# Side-chain swaps in an antibody Fv against an Aliikangiella response regulator

The target is a response regulator from Aliikangiella, possibly a single domain of it.

Target (residues unprefixed): MHLLVADDNEINLRVACAYLKALGIPAESIHTASNGREATELCDQQDFDLIFMDIQMPEVDGIEATRQILKNKEIKPAIVALTANTSEEAEREYRKAGMQMVLHKPVNKSAFMSALKLAQTT

Starting Fv (heavy chain H:, light chain L:, each numbered sequentially): VH: EVQLVESGGGLVQPGGSLRLSCAASGFSVSKSINHWVRQAPGKGLEWVASILVDASFTSYADSVKGRFTISADTSKNTAYLQMNSLRAEDTAVYYCARDIEDEKSTDYYYWGQGTLVTVSS VL: DIQMTQSPSSLSASVGDRVTITCRASQSNIFMFAWYQQKPGKAPKLLIYSKNNLNSGVPSRFSGSRSGTDFTLTISSLQPEDFATYYCQQSNGPNPLGLTFGQGTKVEIK

Co-folded model of the target and the binder:
Amino acid sequence: MHLLVADDNEINLRVACAYLKALGIPAESIHTASNGREATELCDQQDFDLIFMDIQMPEVDGIEATRQILKNKEIKPAIVALTANTSEEAEREYRKAGMQMVLHKPVNKSAFMSALKLAQTT
Amino acid sequence: EVQLVESGGGLVQPGGSLRLSCAASGFSVSKSINHWVRQAPGKGLEWVASILVDASFTSYADSVKGRFTISADTSKNTAYLQMNSLRAEDTAVYYCARDIEDEKSTDYYYWGQGTLVTVSS
Amino acid sequence: DIQMTQSPSSLSASVGDRVTITCRASQSNIFMFAWYQQKPGKAPKLLIYSKNNLNSGVPSRFSGSRSGTDFTLTISSLQPEDFATYYCQQSNGPNPLGLTFGQGTKVEIK
Repeated sequence: MHLLVADDNEINLRVACAYLKALGIPAESIHTASNGREATELCDQQDFDLIFMDIQMPEVDGIEATRQILKNKEIKPAIVALTANTSEEAEREYRKAGMQMVLHKPVNKSAFMSALKLAQTT
Repeated sequence: EVQLVESGGGLVQPGGSLRLSCAASGFSVSKSINHWVRQAPGKGLEWVASILVDASFTSYADSVKGRFTISADTSKNTAYLQMNSLRAEDTAVYYCARDIEDEKSTDYYYWGQGTLVTVSS
Repeated sequence: DIQMTQSPSSLSASVGDRVTITCRASQSNIFMFAWYQQKPGKAPKLLIYSKNNLNSGVPSRFSGSRSGTDFTLTISSLQPEDFATYYCQQSNGPNPLGLTFGQGTKVEIK
């Protein structure tokens, strides 16, 4: 299983990767991106099974990155939104873009476990 | 101004215990990842332990797992390293380091000046 | 595990020389890469952080670069105060929250 974590905050990246390692994901399987453009570029270079996509990133946000990735990939990754926005309207927008799950910040270990279980069943 | 001050080092016999402290000022211990990094005399840097206070999430190097415990007290803005069953190879200067988000960098590290632990008969 | 191999282990150079130090990662998926300077008896000092950014207060003669899995620290014109040991560091280690350091490069001024 190859995973991508996209977030423009490097503390958030380190924390997410730490939770994934604690849940048994080897470091060799975890990739990071610091913005939506970098996330899209990595997806052009390799396939990911699961992507944790921060929504609020400068220039190319998580929604636009998701649309580009899902448009361009024959083998589609599962994409999970990371957001502080709890509104039902925002969650519908994320799901319309093709995100399969929405995790609300601050994200904890059980939230990452749920996303991993989802990816394993699809 | 962010400042980290280590204390609690000293001379101890093998099998003994010490508790190191890392007092922080200028930012909250609960809003950062707290690291202990050690350096044996004449050697390189070795990561020892980390704590993410808000999640009560701890992680240890294999060489210290089961012997060392990292913790924090938010009311004192201080992180701790409890070291038990000390061995000669634990002899090192122990630094605390913290990565915090600031306006200049999202992965900027701050380091204390270190505290010497000597484990010798 | 993702290994960081730092080279050379030591070097001697004259004031004004261009000095390069390399860290090679065993895989490309490392993140939060940094360079530190450490003088004898002092704590490590951050020089370069993620995406080869120069830390505040660090002289512009220091720069970082990346080519694939090779990370390079360059001192464009070595000064007497640059006598130190230099370490690379990355944050995608096997242990959660763990840090991985290179073995260090000692720079001696002739």

All structures and binding effects here are computed, not measured.

## Design 1: H:Phe57→Leu

In the starting design, the first incumbent, H:Phe57 of CDR-H2 lies against Ala18, Tyr19 and Ala22 on a target helix. The predicted effect of H:Phe57→Leu on affinity is detrimental. Leucine reaches only Ala18, and although H:Ala55 picks up Tyr19, L:Leu97 loses Ala18. The smaller side chain probably covers this patch less well than a flat ring.

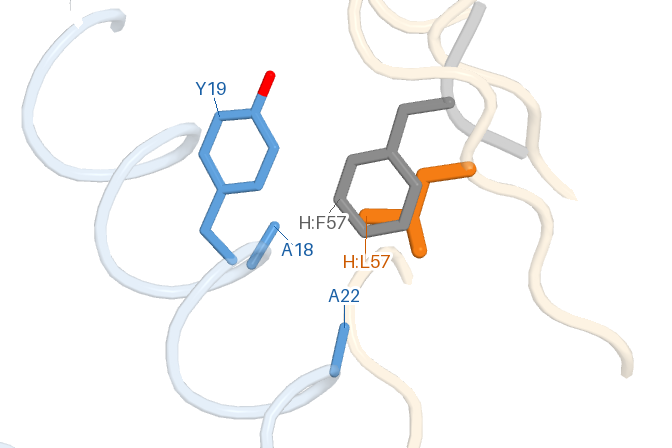
H:Phe57→Leu beside Ala18, Tyr19 and Ala22, with the old side chain gray, the new one orange and target residues blue. In every panel, a dashed line is a polar contact in that particular model; the text follows the consensus of the predictions, so the two can differ.

## Design 2: H:Ile33→Gln

H:Ile33 in CDR-H1 rests against Arg14. Checked in silico, H:Ile33→Gln looks like a major downgrade. The variant cannot be placed reliably on the target. A compact hydrocarbon may suit the nonpolar stem of the arginine better than a flexible amide does.

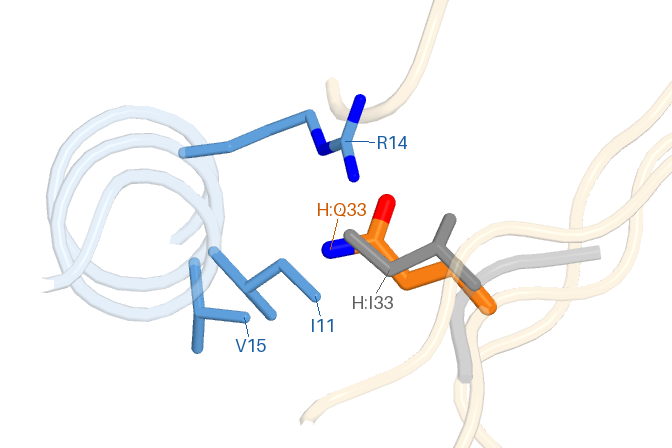
H:Ile33→Gln with Ile11, Arg14 and Val15.

## Design 3: L:Ser50→Arg + L:Leu99→Phe

L:Ser50 in CDR-L2 hydrogen-bonds to Glu10, while L:Leu99 in CDR-L3 grazes Arg14. Carrying both swaps, the modelled complex appears far less stable than the incumbent. No dependable binding mode emerges. Arginine could in principle pair with Glu10, but both replacements add bulk, and either might crowd the interface.

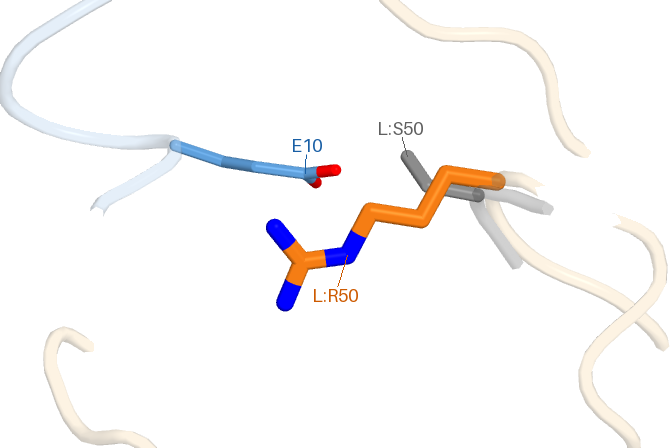
L:Ser50→Arg near Glu10, with the variant overlaid on the earlier pose.

## Design 4: L:Gly93→Arg + L:Asn95→Gly

In CDR-L3, the backbone of L:Gly93 hydrogen-bonds to Lys21, which L:Asn95 only brushes. The likely effect of the pair is that binding gets much weaker. The placement of the Fv becomes uncertain. Arginine may bring an unwelcome positive charge near Lys21, or the new glycine may loosen the loop; the two cannot be separated.

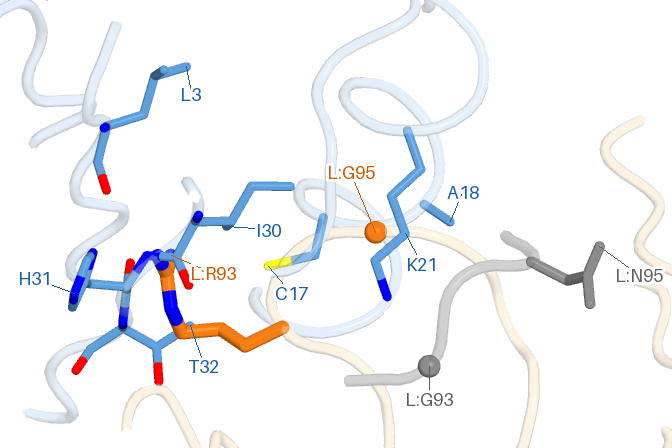
L:Gly93→Arg + L:Asn95→Gly overlaid on the earlier pose, with Leu3, Cys17, Ala18, Lys21, Ile30, His31 and Thr32.

## Design 5: H:Glu101→Asn + L:Gly93→Leu

H:Glu101 in CDR-H3 makes only glancing contact with Asn9 and Ile11, and L:Gly93 has its backbone bond to Lys21. The predicted effect on affinity is beneficial, and this design becomes the incumbent.

H:Asn101 hydrogen-bonds to the backbone of Val107, and L:Leu93 settles against Cys17 and Ile30, between helix and strand. The pose shifts: H:Leu52 moves from Val15 to Ala18 and Tyr19, H:Asp54 gains a hydrogen bond to Tyr19, H:Ile33 leaves Arg14, and H:Phe57 leaves Tyr19. Position L:93 evidently has room for a side chain, and this nonpolar patch plausibly suits leucine better than arginine. Neither swap is tested alone, however, so the credit belongs to the pair.

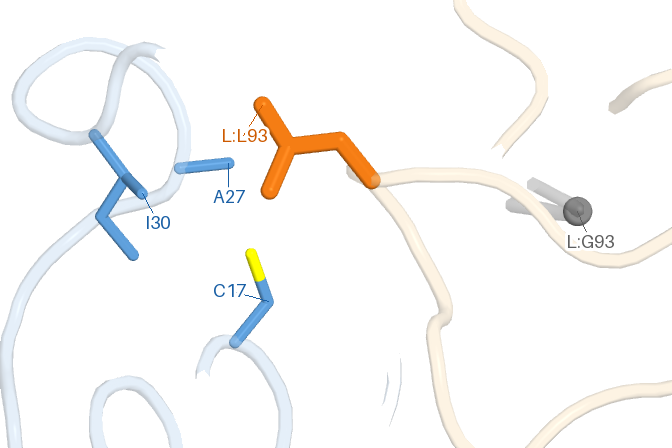
L:Gly93→Leu with Cys17, Ala27 and Ile30, the old binder overlaid on the new pose.

## Design 6: H:Leu52→Glu

H:Leu52 in CDR-H2 now sits against Ala18 and Tyr19. In silico, H:Leu52→Glu looks like a severe step down. The model finds no convincing pose. Burying a carboxylate against a methyl group and an aromatic ring would probably cost hydration and return little.

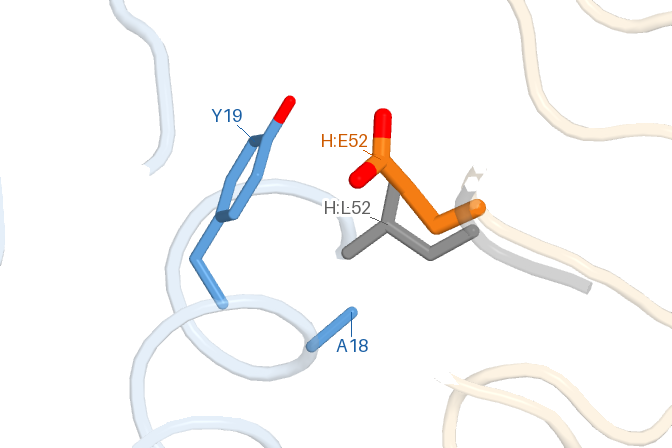
H:Leu52→Glu beside Ala18 and Tyr19, overlaid on the earlier pose.

## Design 7: H:Asp107→Tyr

H:Asp107 in CDR-H3 has no persistent target contact in the incumbent. With H:Asp107→Tyr, the modelled complex appears about as stable as before, and the incumbent stays. Tyrosine meets Ile11, and the backbone of L:Leu97 gains a hydrogen bond to Arg14. Why these additions bring no clear benefit is not evident from the contacts.

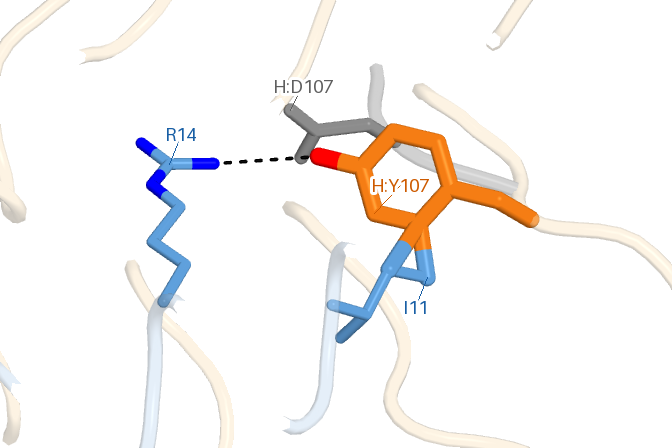
H:Asp107→Tyr with Ile11 and Arg14, the old binder overlaid on the new pose.

## Design 8: H:Asp54→Trp + H:Ala55→Leu

Both CDR-H2 residues lean on Tyr19, and H:Asp54 also hydrogen-bonds to that tyrosine and to the backbone of Lys109. The expected effect of the two swaps is much weaker binding.

H:Leu55 stays on Tyr19, but H:Trp54 lies against Ile11 in a shifted pose. H:Leu52 returns to Val15, giving up Ala18 and Tyr19, and H:Phe57 loses Lys21. Fresh packing by H:Ile33 and H:Asp99 seems not to repay the lost hydrogen bonds and the displacement of the loop.

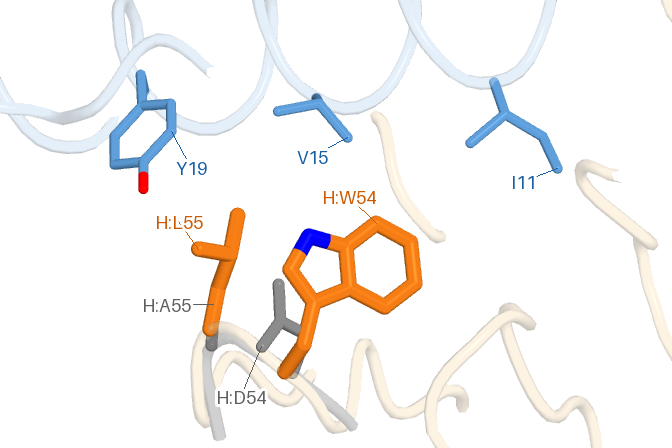
H:Asp54→Trp + H:Ala55→Leu with Ile11, Val15 and Tyr19, the old binder overlaid on the new pose.

## Design 9: L:Ser91→Asn + L:Leu97→Phe

In CDR-L3, L:Ser91 sits against Arg14, and L:Leu97 lightly touches Arg14 and Ala18. The computed effect on affinity is strongly detrimental. No trustworthy arrangement of the complex remains. Both side chains grow, so space around Arg14 may be limiting, though either swap could be responsible.

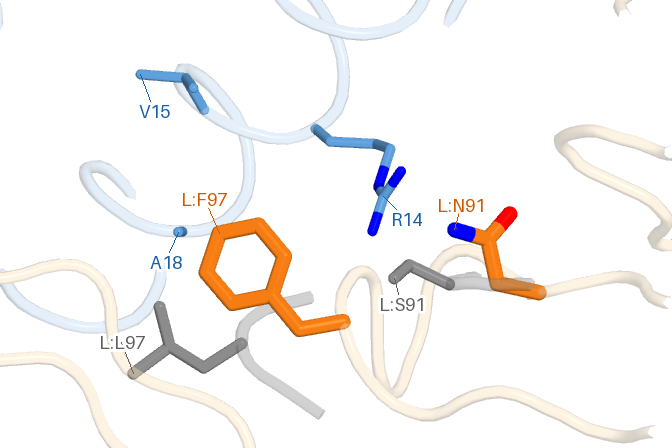
L:Ser91→Asn + L:Leu97→Phe with Arg14, Val15 and Ala18.

## Design 10: H:Leu52→Ile + H:Tyr108→Trp

H:Leu52 contacts Ala18 and Tyr19, whereas H:Tyr108 in CDR-H3 has no lasting hold on the target. Evaluated in silico, the pair looks like a large downgrade.

H:Ile52 touches Val15 instead, and H:Trp108 finds no steady partner. H:Asp54 loses both hydrogen bonds, and H:Phe57 loses Lys21. Together with the glutamate variant, this suggests that H:52 needs leucine's shape as well as its nonpolar character, although the tryptophan may share the blame.

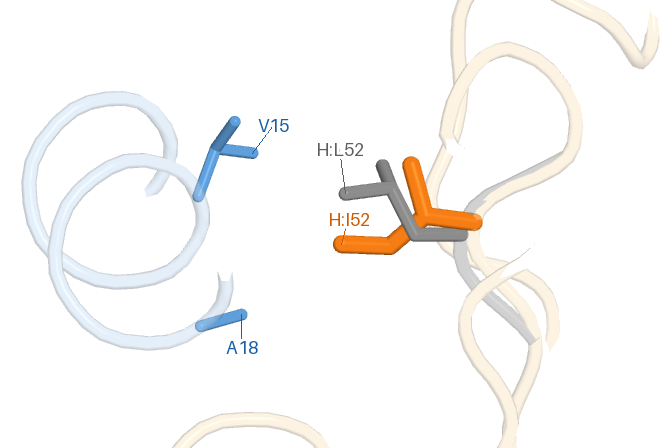
H:Leu52→Ile with Val15 and Ala18, the old binder overlaid on the new pose.

## Design 11: H:Lys31→Ile

H:Lys31 in CDR-H1 makes no consistent contact with the target. Carrying H:Lys31→Ile, the predicted complex appears more stable than the incumbent and takes its place.

Isoleucine makes no steady contact either. Elsewhere, H:Ile33 regains Arg14, H:Asp99 packs against Ile11, and H:Tyr108 reaches Asn9. The effect is presumably indirect, perhaps through loop conformation or the removal of a positive charge, but the contacts do not settle the mechanism.

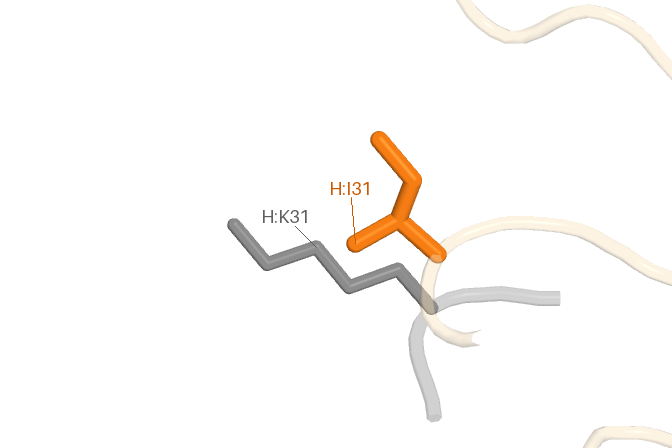
H:Lys31→Ile, with no target residue near enough to be drawn.

## Design 12: H:Phe57→Tyr + L:Met32→Ser

H:Phe57 covers Ala18, Lys21 and Ala22, and L:Met32 in CDR-L1 spans Glu10, Ile11 and Arg14. The likely result of these swaps is that binding gets weaker.

H:Tyr57 keeps Lys21 and Ala22 but not Ala18, and L:Ser32 retains only Glu10. Both L:Ser32 and H:Tyr109 form hydrogen bonds to that glutamate, while H:Leu52 loses Ala18 and L:Gly98 loses its backbone bond to Arg14. The new polar contacts seem a poor exchange for broad coverage of the helix.

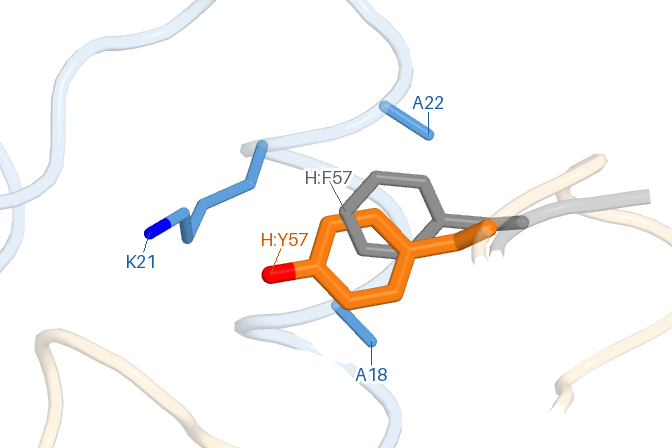
H:Phe57→Tyr with Ala18, Lys21 and Ala22.

## Design 13: L:Gly98→Trp + L:Leu99→Trp

The backbone of L:Gly98 in CDR-L3 hydrogen-bonds to Arg14, and L:Leu99 just reaches the same residue. The modelled effect on affinity is highly detrimental.

L:Trp98 has no stable target contact, and L:Trp99 still only skims Arg14. H:Ile33 loses Arg14, and L:Phe33 loses a backbone bond to Glu10. The two large rings probably distort a loop that binds partly through its main chain.

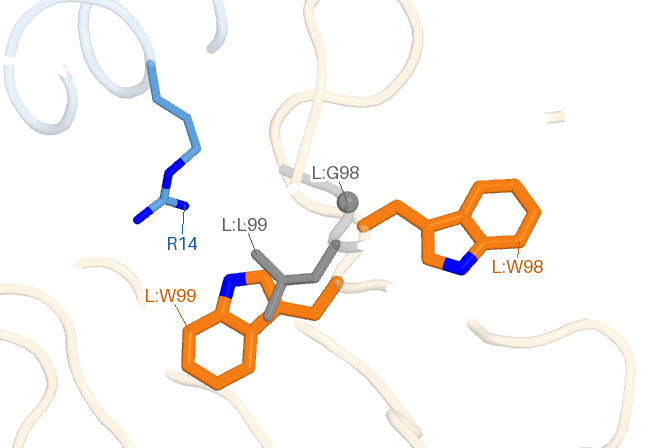
L:Gly98→Trp + L:Leu99→Trp with Arg14.

## Design 14: L:Pro94→Arg

L:Pro94 in CDR-L3 lies at the fringe of Lys21 and Ala27. Checked in silico, L:Pro94→Arg looks like a downgrade. The new residue hydrogen-bonds to Lys21 through its backbone. Losing proline's rigidity, or adding positive charge near the lysine, may outweigh that bond.

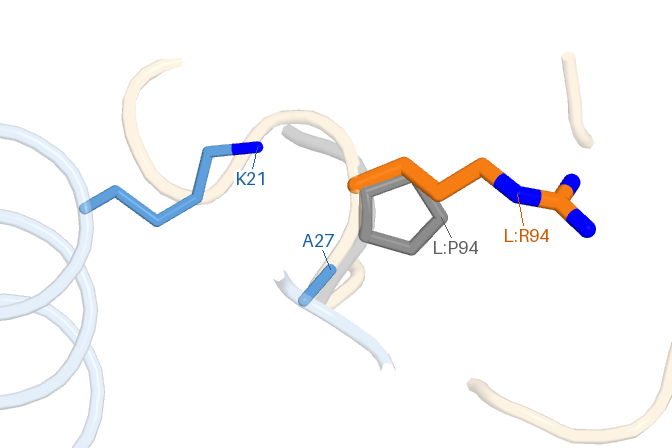
L:Pro94→Arg with Lys21 and Ala27.

## The resulting complex

The best design overall is design 11, which carries H:Lys31→Ile + H:Glu101→Asn + L:Gly93→Leu. It is predicted to bind better than the starting Fv, with a confidently modelled interface.

Final Fv: VH: EVQLVESGGGLVQPGGSLRLSCAASGFSVSISINHWVRQAPGKGLEWVASILVDASFTSYADSVKGRFTISADTSKNTAYLQMNSLRAEDTAVYYCARDINDEKSTDYYYWGQGTLVTVSS VL: DIQMTQSPSSLSASVGDRVTITCRASQSNIFMFAWYQQKPGKAPKLLIYSKNNLNSGVPSRFSGSRSGTDFTLTISSLQPEDFATYYCQQSNLPNPLGLTFGQGTKVEIK

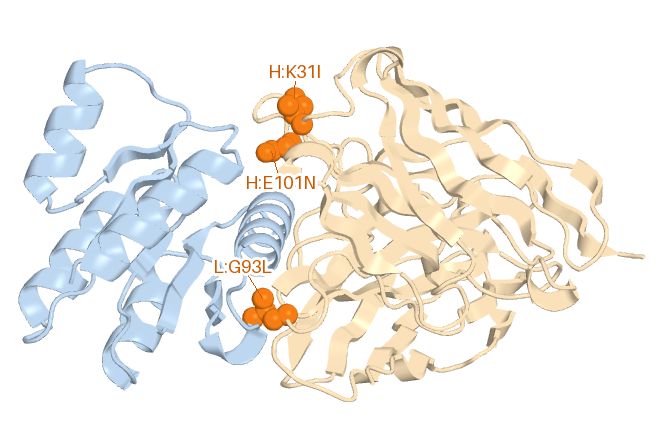
The final complex, with the target pale blue, the binder pale orange and side chains that differ from the start as orange spheres.

## What the target wants from a binder

The predictions favor a binder that wraps the helix running from Glu10 to Ala22, with Arg14 at the centre. That arginine forms a salt bridge with H:Asp99 and hydrogen bonds with L:Ser91 and the backbones of L:Pro96 and L:Gly98. Nonpolar H:Ile33, L:Phe31 and L:Met32 pack around it. Small residues at L:91 and L:98 appear to suit this site, as does serine at L:50, whose backbone binds Glu10.

Farther along the helix, Ala18, Tyr19 and Ala22 favor fitted hydrophobic side chains, namely leucine at H:52 and phenylalanine at H:57. Beside them, H:Asp54 supplies hydrogen bonds to Tyr19 and the Lys109 backbone. Leucine at L:93 covers Cys17 and Ile30, and H:Glu103 adds a salt bridge with Lys105. The computed results also favor isoleucine over lysine at H:31, outside the contact surface, and asparagine at H:101 in combination with L:Leu93.

The models argue against polar replacements at H:33 and H:52, arginine in CDR-L3 near Lys21, and extra bulk around Arg14 or at the tip of CDR-H2. Several of these lessons rest on paired swaps and are less certain for any one position. Added contacts alone do not ensure a predicted gain, particularly when they displace the existing hold on the helix.